Side-chain replacements in a minibinder against a plant macrophage migration inhibitory factor

The target is macrophage migration inhibitory factor from a flowering plant (Mesangiospermae): MPCLTLSTNVNLEGVDTSAVLAEATRVVADVIDKPQNVCLYVMVVLKGSVPICFGGTQQPAAYGELVSIGGLDPVTNKKISAGIATILSKNLSIPKSRFFLLFFDTKANPAQELAHCLHALHQE

The starting design is a 91-residue minibinder: GTVTIDADIDDGQIYVTVIARDDDGDDEAVMYIAAPLLKPKYSADDVIDYVLDVLRAIRRRAGDSDPEAANIVDTLLDALDNADEITVTIN

Predicted complex (target, then binder):
């Protein structure tokens, strides 16, 4: 289940946040939803007025994290990044030069692998 | 183990894939970054330094509230510090 979290220092007062959330959901769902028989539930969280300093300035910026169980690869992630950047530029006037996006694919899930490894080490 | 770092520079953006593999060749940790291009040209050392800077920034934030993210980042940092081979590709 993909979960996109977006944080920005831009004030969301007066912004059509429902439109931003719907557009972001569509970008993630369209790009990640590869299997025809899987009901892909996309969650998008948008946080405004978060203090952000990027490159030494507090000009409009955004930080995002996308966590997904599968469906993340370099081609897919590039499309998602570009789509989200366009939404933020159009709706919040955040330049693409000030948007940072991290991706974690939990199907490779190093945290679950680490927990399993720590359990094994404890029993030695 | 090994670390593979692929950097794709396109349209003023840098797209980085970081994969740490254990001695059996299995993926141990994977991270992807999509960010603005900070320099017009990157050496392999520049890309490694960039990845380290990102990981350290995430580690500082996650250690306060997200132990799972901290574990992923610590795995990548340990892999980079102890890798038998670090392969960097810049396109």
């Amino acid at each position: 289940m993909p979960c996109l979290t977006l944080s920005t220092n831009v004030n969301l007062e007066g912004v059509d946040t429902s439109a931003v959330l719907a557009e972001a959901t569509r970008v993630v769902a369209d790009v990640i939803d590869k299997p025809q028989n899987v009901c892909l539930y996309v969650m998008v969280v948008l946080k405004g007025s978060v203090p952000i300093c990027f490159g030494g300035t507090q000009q409009p910026a955004a930080y995002g994290e996308l966590v997904s169980i599968g469906g993340l690869d370099p081609v897919t992630n590039k499309k998602i990044s570009a789509g989200i950047a366009t939404i933020l530029s159009k709706n919040l006037s955040i330049p693409k030069s000030r948007f940072f996006l991290l991706f974690f694919d939990t199907k490779a899930n190093p945290a679950q692998e680490l927990a399993h490894c720590l359990h094994a080490l404890h029993q030695e | 183990g090994t670390v593979t770092i692929d950097a794709d520079i396109d349209d003023g953006q840098i797209y980085v894939t970081v994969i740490a593999r254990d001695d059996d060749g299995d993926d141990e940790a994977v991270m992807y970054i999509a960010a603005p291009l900070l320099k017009p040209k990157y050496s392999a050392d520049d890309v490694i330094d960039y990845v380290l800077d990102v990981l350290r920034a995430i580690r500082r934030r996650a250690g306060d509230s997200d132990p799972e993210a901290a574990n992923i980042v610590d795995t990548l940092l340990d892999a980079l510090d102890n890798a038998d081979e670090i392969t960097v590709t810049i396109n």

The site centers on a hydrophobic target strand, F99 to F104. Binder strand 3 pairs with it through backbone hydrogen bonds, Y32 to target F103 and A34 to target L101, while the binder's helices rest on target F100, L102 and F104. Salt bridges flank this patch, joining binder D8 and D10 to target K78, and binder R61 to target E65.

All structures and binding outcomes here are computed predictions, with no measurements behind them. Each round makes one replacement in the best binder so far, called the reference.

In round 1, with A34H, the modelled complex seems far more loosely bound than the start. Alanine pairs with the backbone of target L101 and touches F103, whereas the histidine variant has no reliable placement on the target. A bulky ring may not fit where the strands meet.

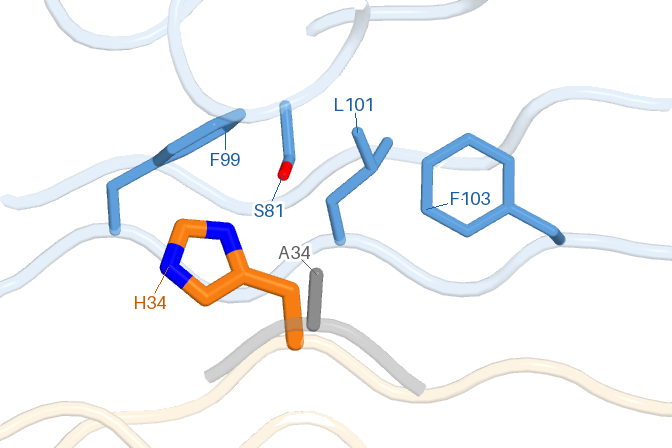
Binder replacement A34H, with the old side chain in gray, the new one in orange, and target S81, F99, L101 and F103 in blue. Each close-up shows one of several predicted models, with close polar atoms joined by dashes; the text goes by what most predictions agree on, which may be fewer bonds.

After A34V in round 2, the binder is predicted to hold the target far more loosely than the reference does. Again no dependable complex emerges. Valine is hydrophobic and usually suits strands, so the result suggests that even a small branch is too much beside target L101 and F103.

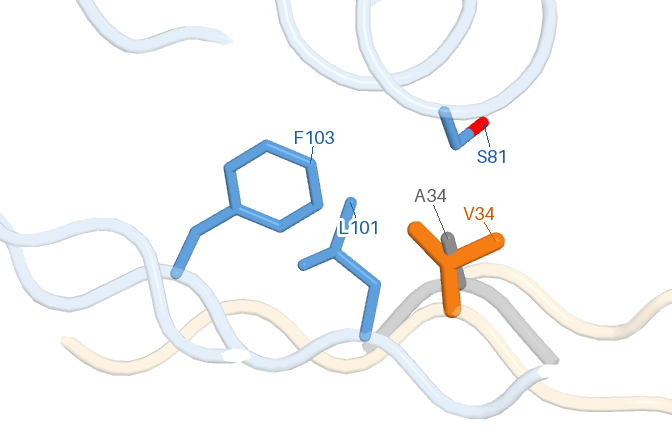
A34V beside target S81, L101 and F103.

With E68V in place in round 3, predicted binding is stronger than for the reference. The glutamate in helix 2 has no lasting partner, but valine lies against target Q112 and H116. This added packing plausibly outweighs a lost contact between binder P36 and target F99. E68V joins the reference.

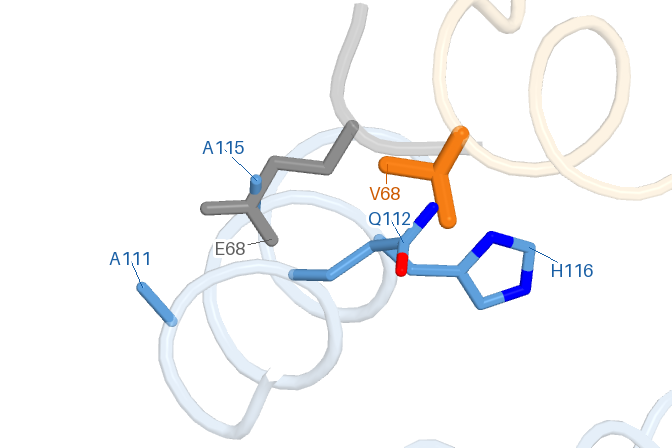
E68V near target A111, Q112, A115 and H116.

The M31V variant of round 4 is expected to bind about as strongly as the reference. Both side chains reach from strand 3 to target F104, so a shorter hydrophobic group appears sufficient. The reference keeps methionine.

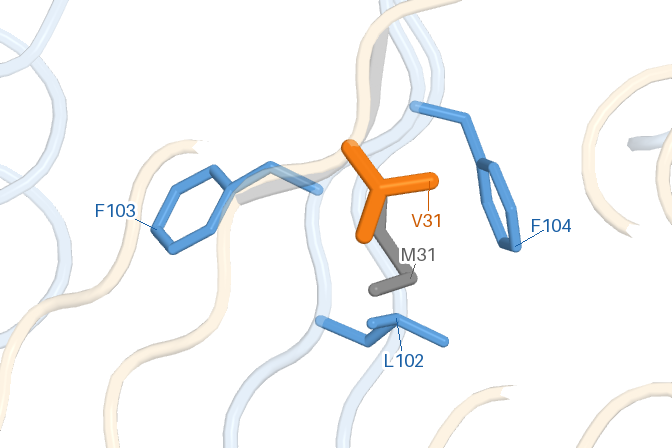
M31V alongside target L102, F103 and F104.

In round 5, I72V leaves predicted binding essentially where it was. This helix 2 position still meets target F104 after losing a methyl group, which evidently contributes little. Isoleucine stays.

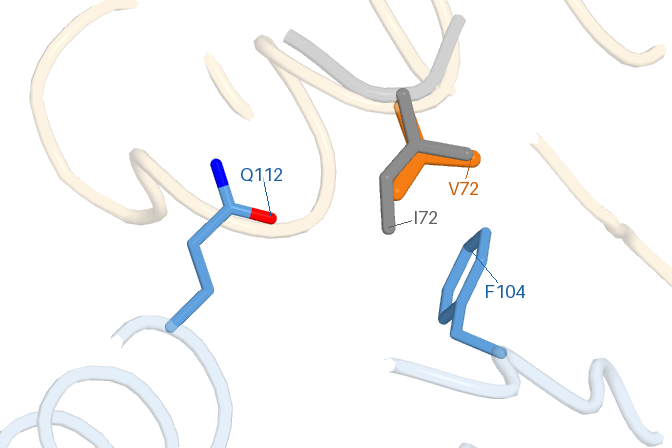
I72V with target F104 and Q112.

Round 6 gives mutant P36S, and computed binding is diminished. Proline in strand 3 rests against target F54 and S97, while serine keeps only S97. The small polar side chain probably cannot replace the nonpolar ring against phenylalanine, and proline is retained.

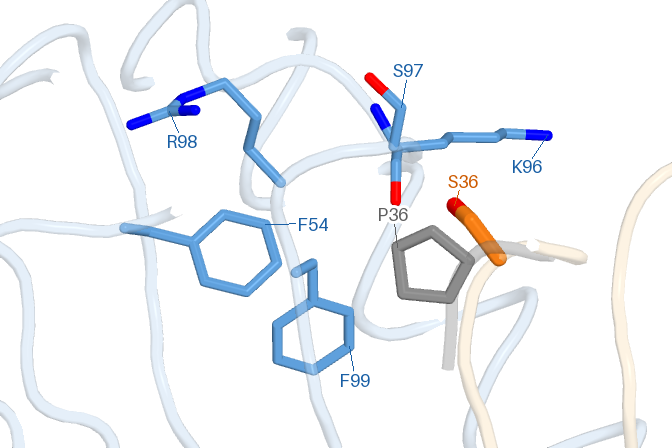
P36S among target F54, K96, S97, R98 and F99.

With Q13E in round 7, the modelled complex seems just as tightly bound. Either side chain on strand 2 only grazes target K96, so the new charge forms no salt bridge. Binder V30 gains a backbone hydrogen bond to target D105, and binder A34 gains packing against target F103, without evident benefit. The reference stands.

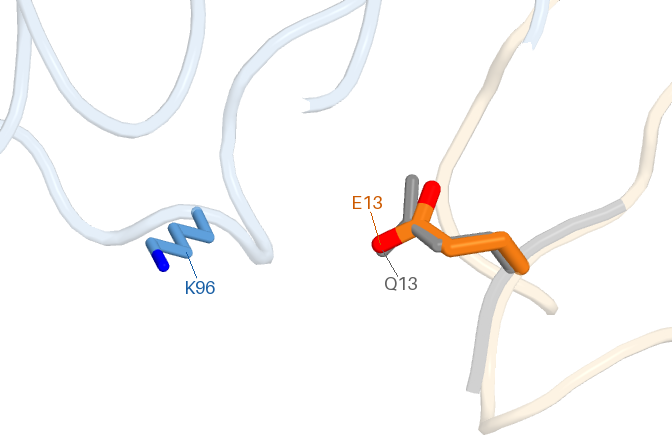
Q13E near target K96.

After Y50R in round 8, the binder is predicted to hold on more loosely than the reference does. Both residues, in helix 1, merely brush target F100, so the cause may be indirect. Binder V30 gains contact with target A108, but binder S65 loses a backbone hydrogen bond to target H119, and binder V68 parts from target Q112. Tyrosine, which stays, may help position the helices.

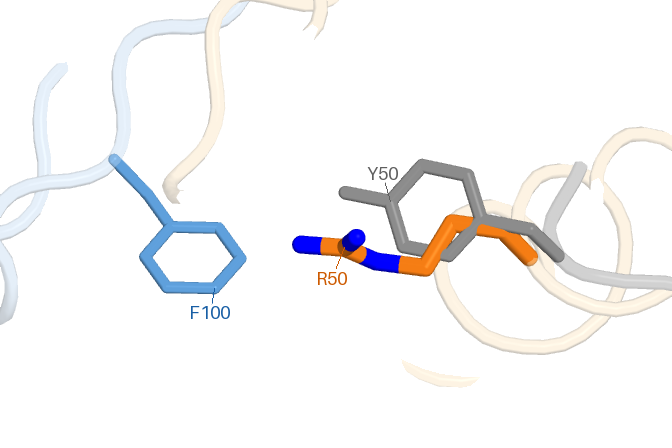
Y50R near target F100.

With Y15R in place in round 9, predicted binding is far weaker than for the reference. Tyrosine on strand 2 lies against target K78, whereas the arginine variant cannot be placed with confidence. A likely reason is that it removes an aromatic surface and brings positive charge next to the lysine and its salt bridges. Tyrosine is kept.

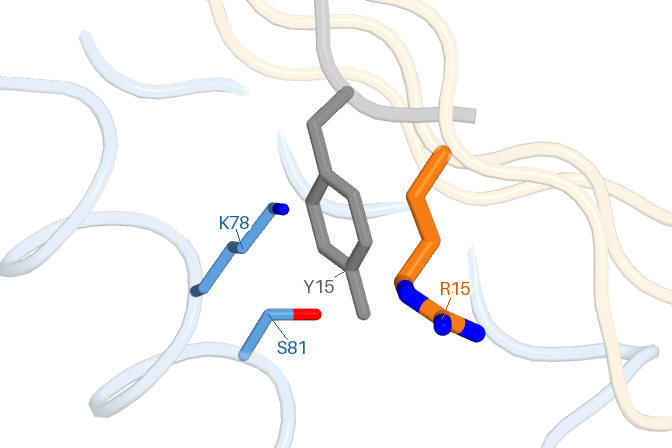
Y15R beside target K78 and S81.

The A69I variant of round 10 is expected to bind far more strongly. Alanine in helix 2 makes no consistent contact, while isoleucine reaches target V67, F104 and H116, apparently filling a largely nonpolar gap. Elsewhere, binder V30 gains a backbone hydrogen bond with target D105, and binder A34 and V54 gain packing on target F103 and L102, respectively. The reference now carries E68V/A69I.

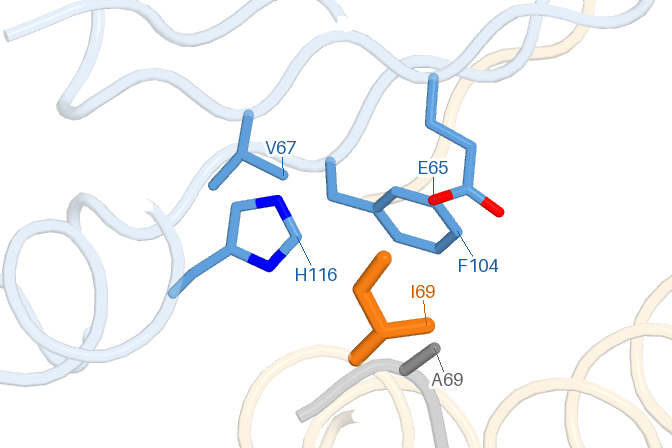
A69I among target E65, V67, F104 and H116.

In round 11, I58T pushes predicted binding sharply upward. Isoleucine in helix 1 touches target Y63 and L102; threonine keeps only L102, while binder V73 newly meets target F104. These contacts do not fully explain so large a gain. Perhaps the smaller, more polar residue lets the helices settle better against the target. I58T is carried forward.

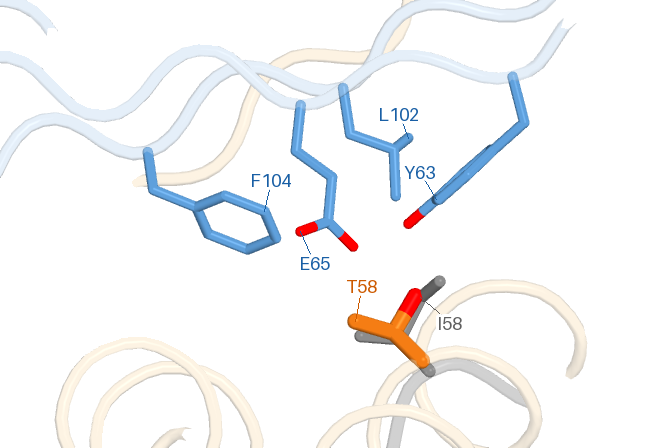
I58T with target Y63, E65, L102 and F104.

Round 12 gives mutant D10Q, and computed binding is preserved. The salt bridge from this strand 1 position to target K78 gives way to a glancing contact. Binder D8 also pairs with that lysine and may make the loss tolerable. The reference keeps aspartate.

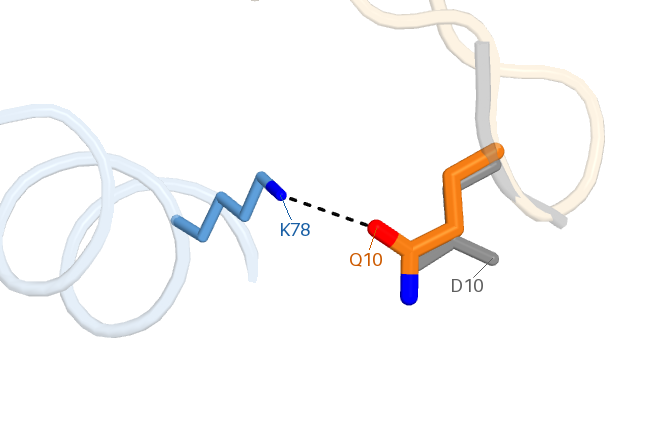
D10Q beside target K78.

With A34P in round 13, the modelled complex seems far more loosely bound. Alanine's contacts with target L101 and F103 give way to no trustworthy arrangement. Proline adds bulk, as histidine and valine do, and also lacks the backbone amide hydrogen used in strand pairing. Alanine remains.

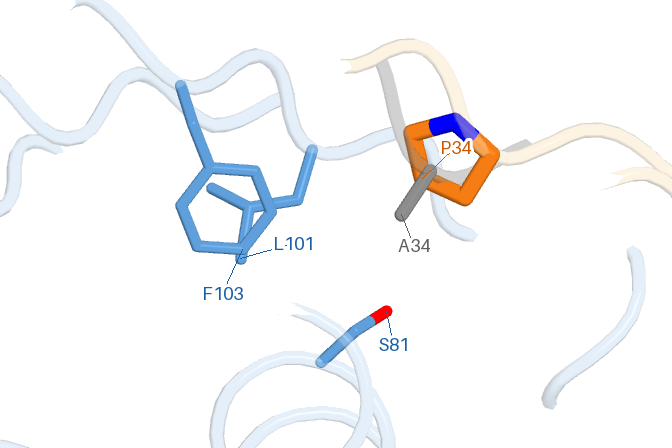
A34P next to target S81, L101 and F103.

After Y32K in round 14, the binder is predicted to grip the target more loosely than the reference does. Lysine on strand 3 preserves the hydrogen bonds to the backbone of target L72 and F103, and still lies against L72, N77 and F103. It misses target D73 and P74, however, and binder P36 loses target F99. The broad ring probably covers this surface better than a flexible chain, and tyrosine stays.

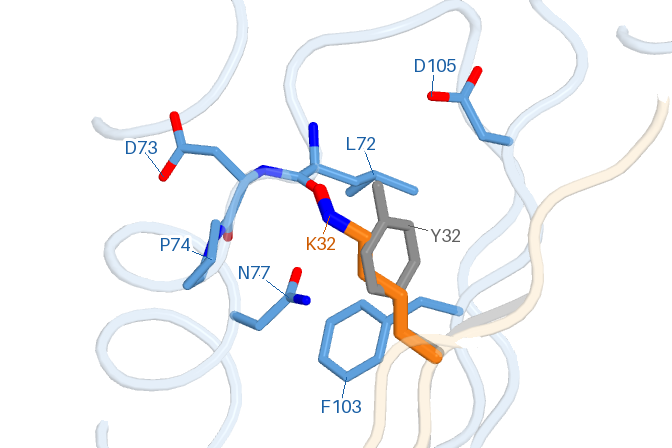
Y32K among target L72, D73, P74, N77, F103 and D105.

With N71D in place in round 15, predicted binding is about the same as for the reference. Asparagine in helix 2 skims target Q112, and aspartate skims N109 and Q112, as befits a rim position. Binder V73 loses its contact with target F104 at no apparent cost. The replacement is not kept.

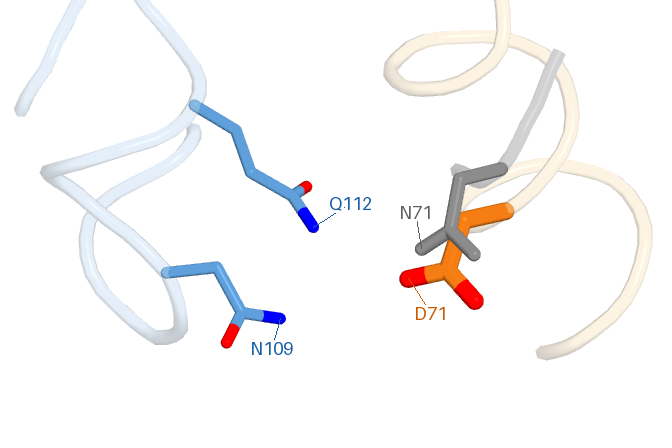
N71D near target N109 and Q112.

The I33E variant of round 16 is expected to bind less strongly. Glutamate on strand 3 touches target L102, as isoleucine does, but binder A34 and P36 lose their packing on target F103 and F99, respectively. A charge against this hydrophobic surface probably unsettles the strand. Isoleucine is retained.

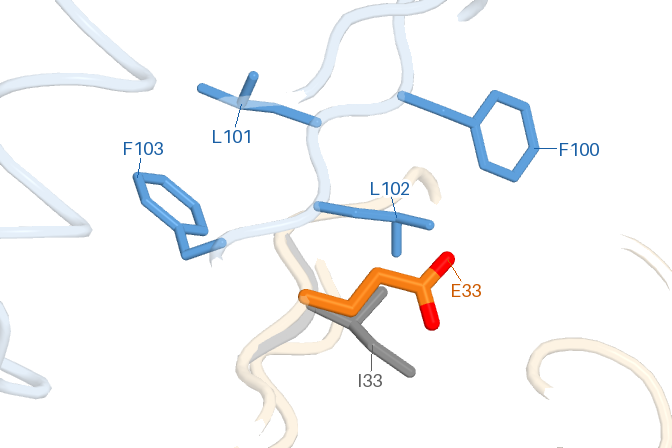
I33E alongside target F100, L101, L102 and F103.

The best design overall is I58T/E68V/A69I, which has a confidently modelled interface and is predicted to bind far more strongly than the start: GTVTIDADIDDGQIYVTVIARDDDGDDEAVMYIAAPLLKPKYSADDVIDYVLDVLRATRRRAGDSDPVIANIVDTLLDALDNADEITVTIN

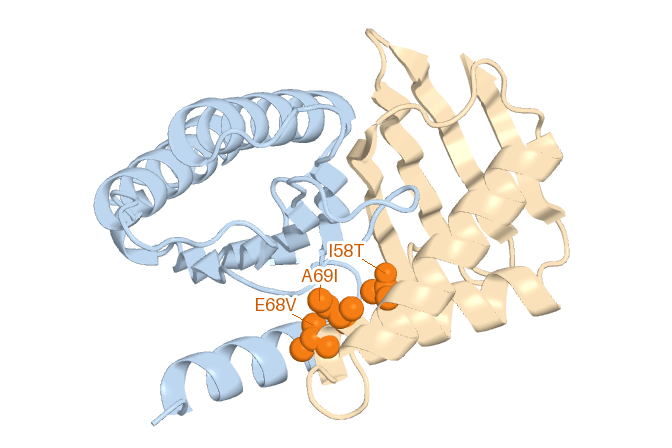
The whole final complex, with the target in pale blue, the binder in pale orange, and the side chains of I58T/E68V/A69I as orange spheres.

For this target, the predictions favor a binder strand paired with the backbone of target L101 and F103. That strand does best with an aromatic ring at 32, a hydrophobic residue at 33, a small alanine at 34 and proline at 36. They also favor branched hydrophobic residues at binder 68 and 69, together covering target V67, F104 and H116, threonine over isoleucine at binder 58, and tyrosine at binder 15, against target K78. Binder positions 31 and 72 accept valine, while 10, 13 and 71 tolerate exchanges between acid and amide. The changes to avoid in the binder are bulk or proline at 34, arginine at 15 or 50, lysine at 32, negative charge at 33 and serine at 36.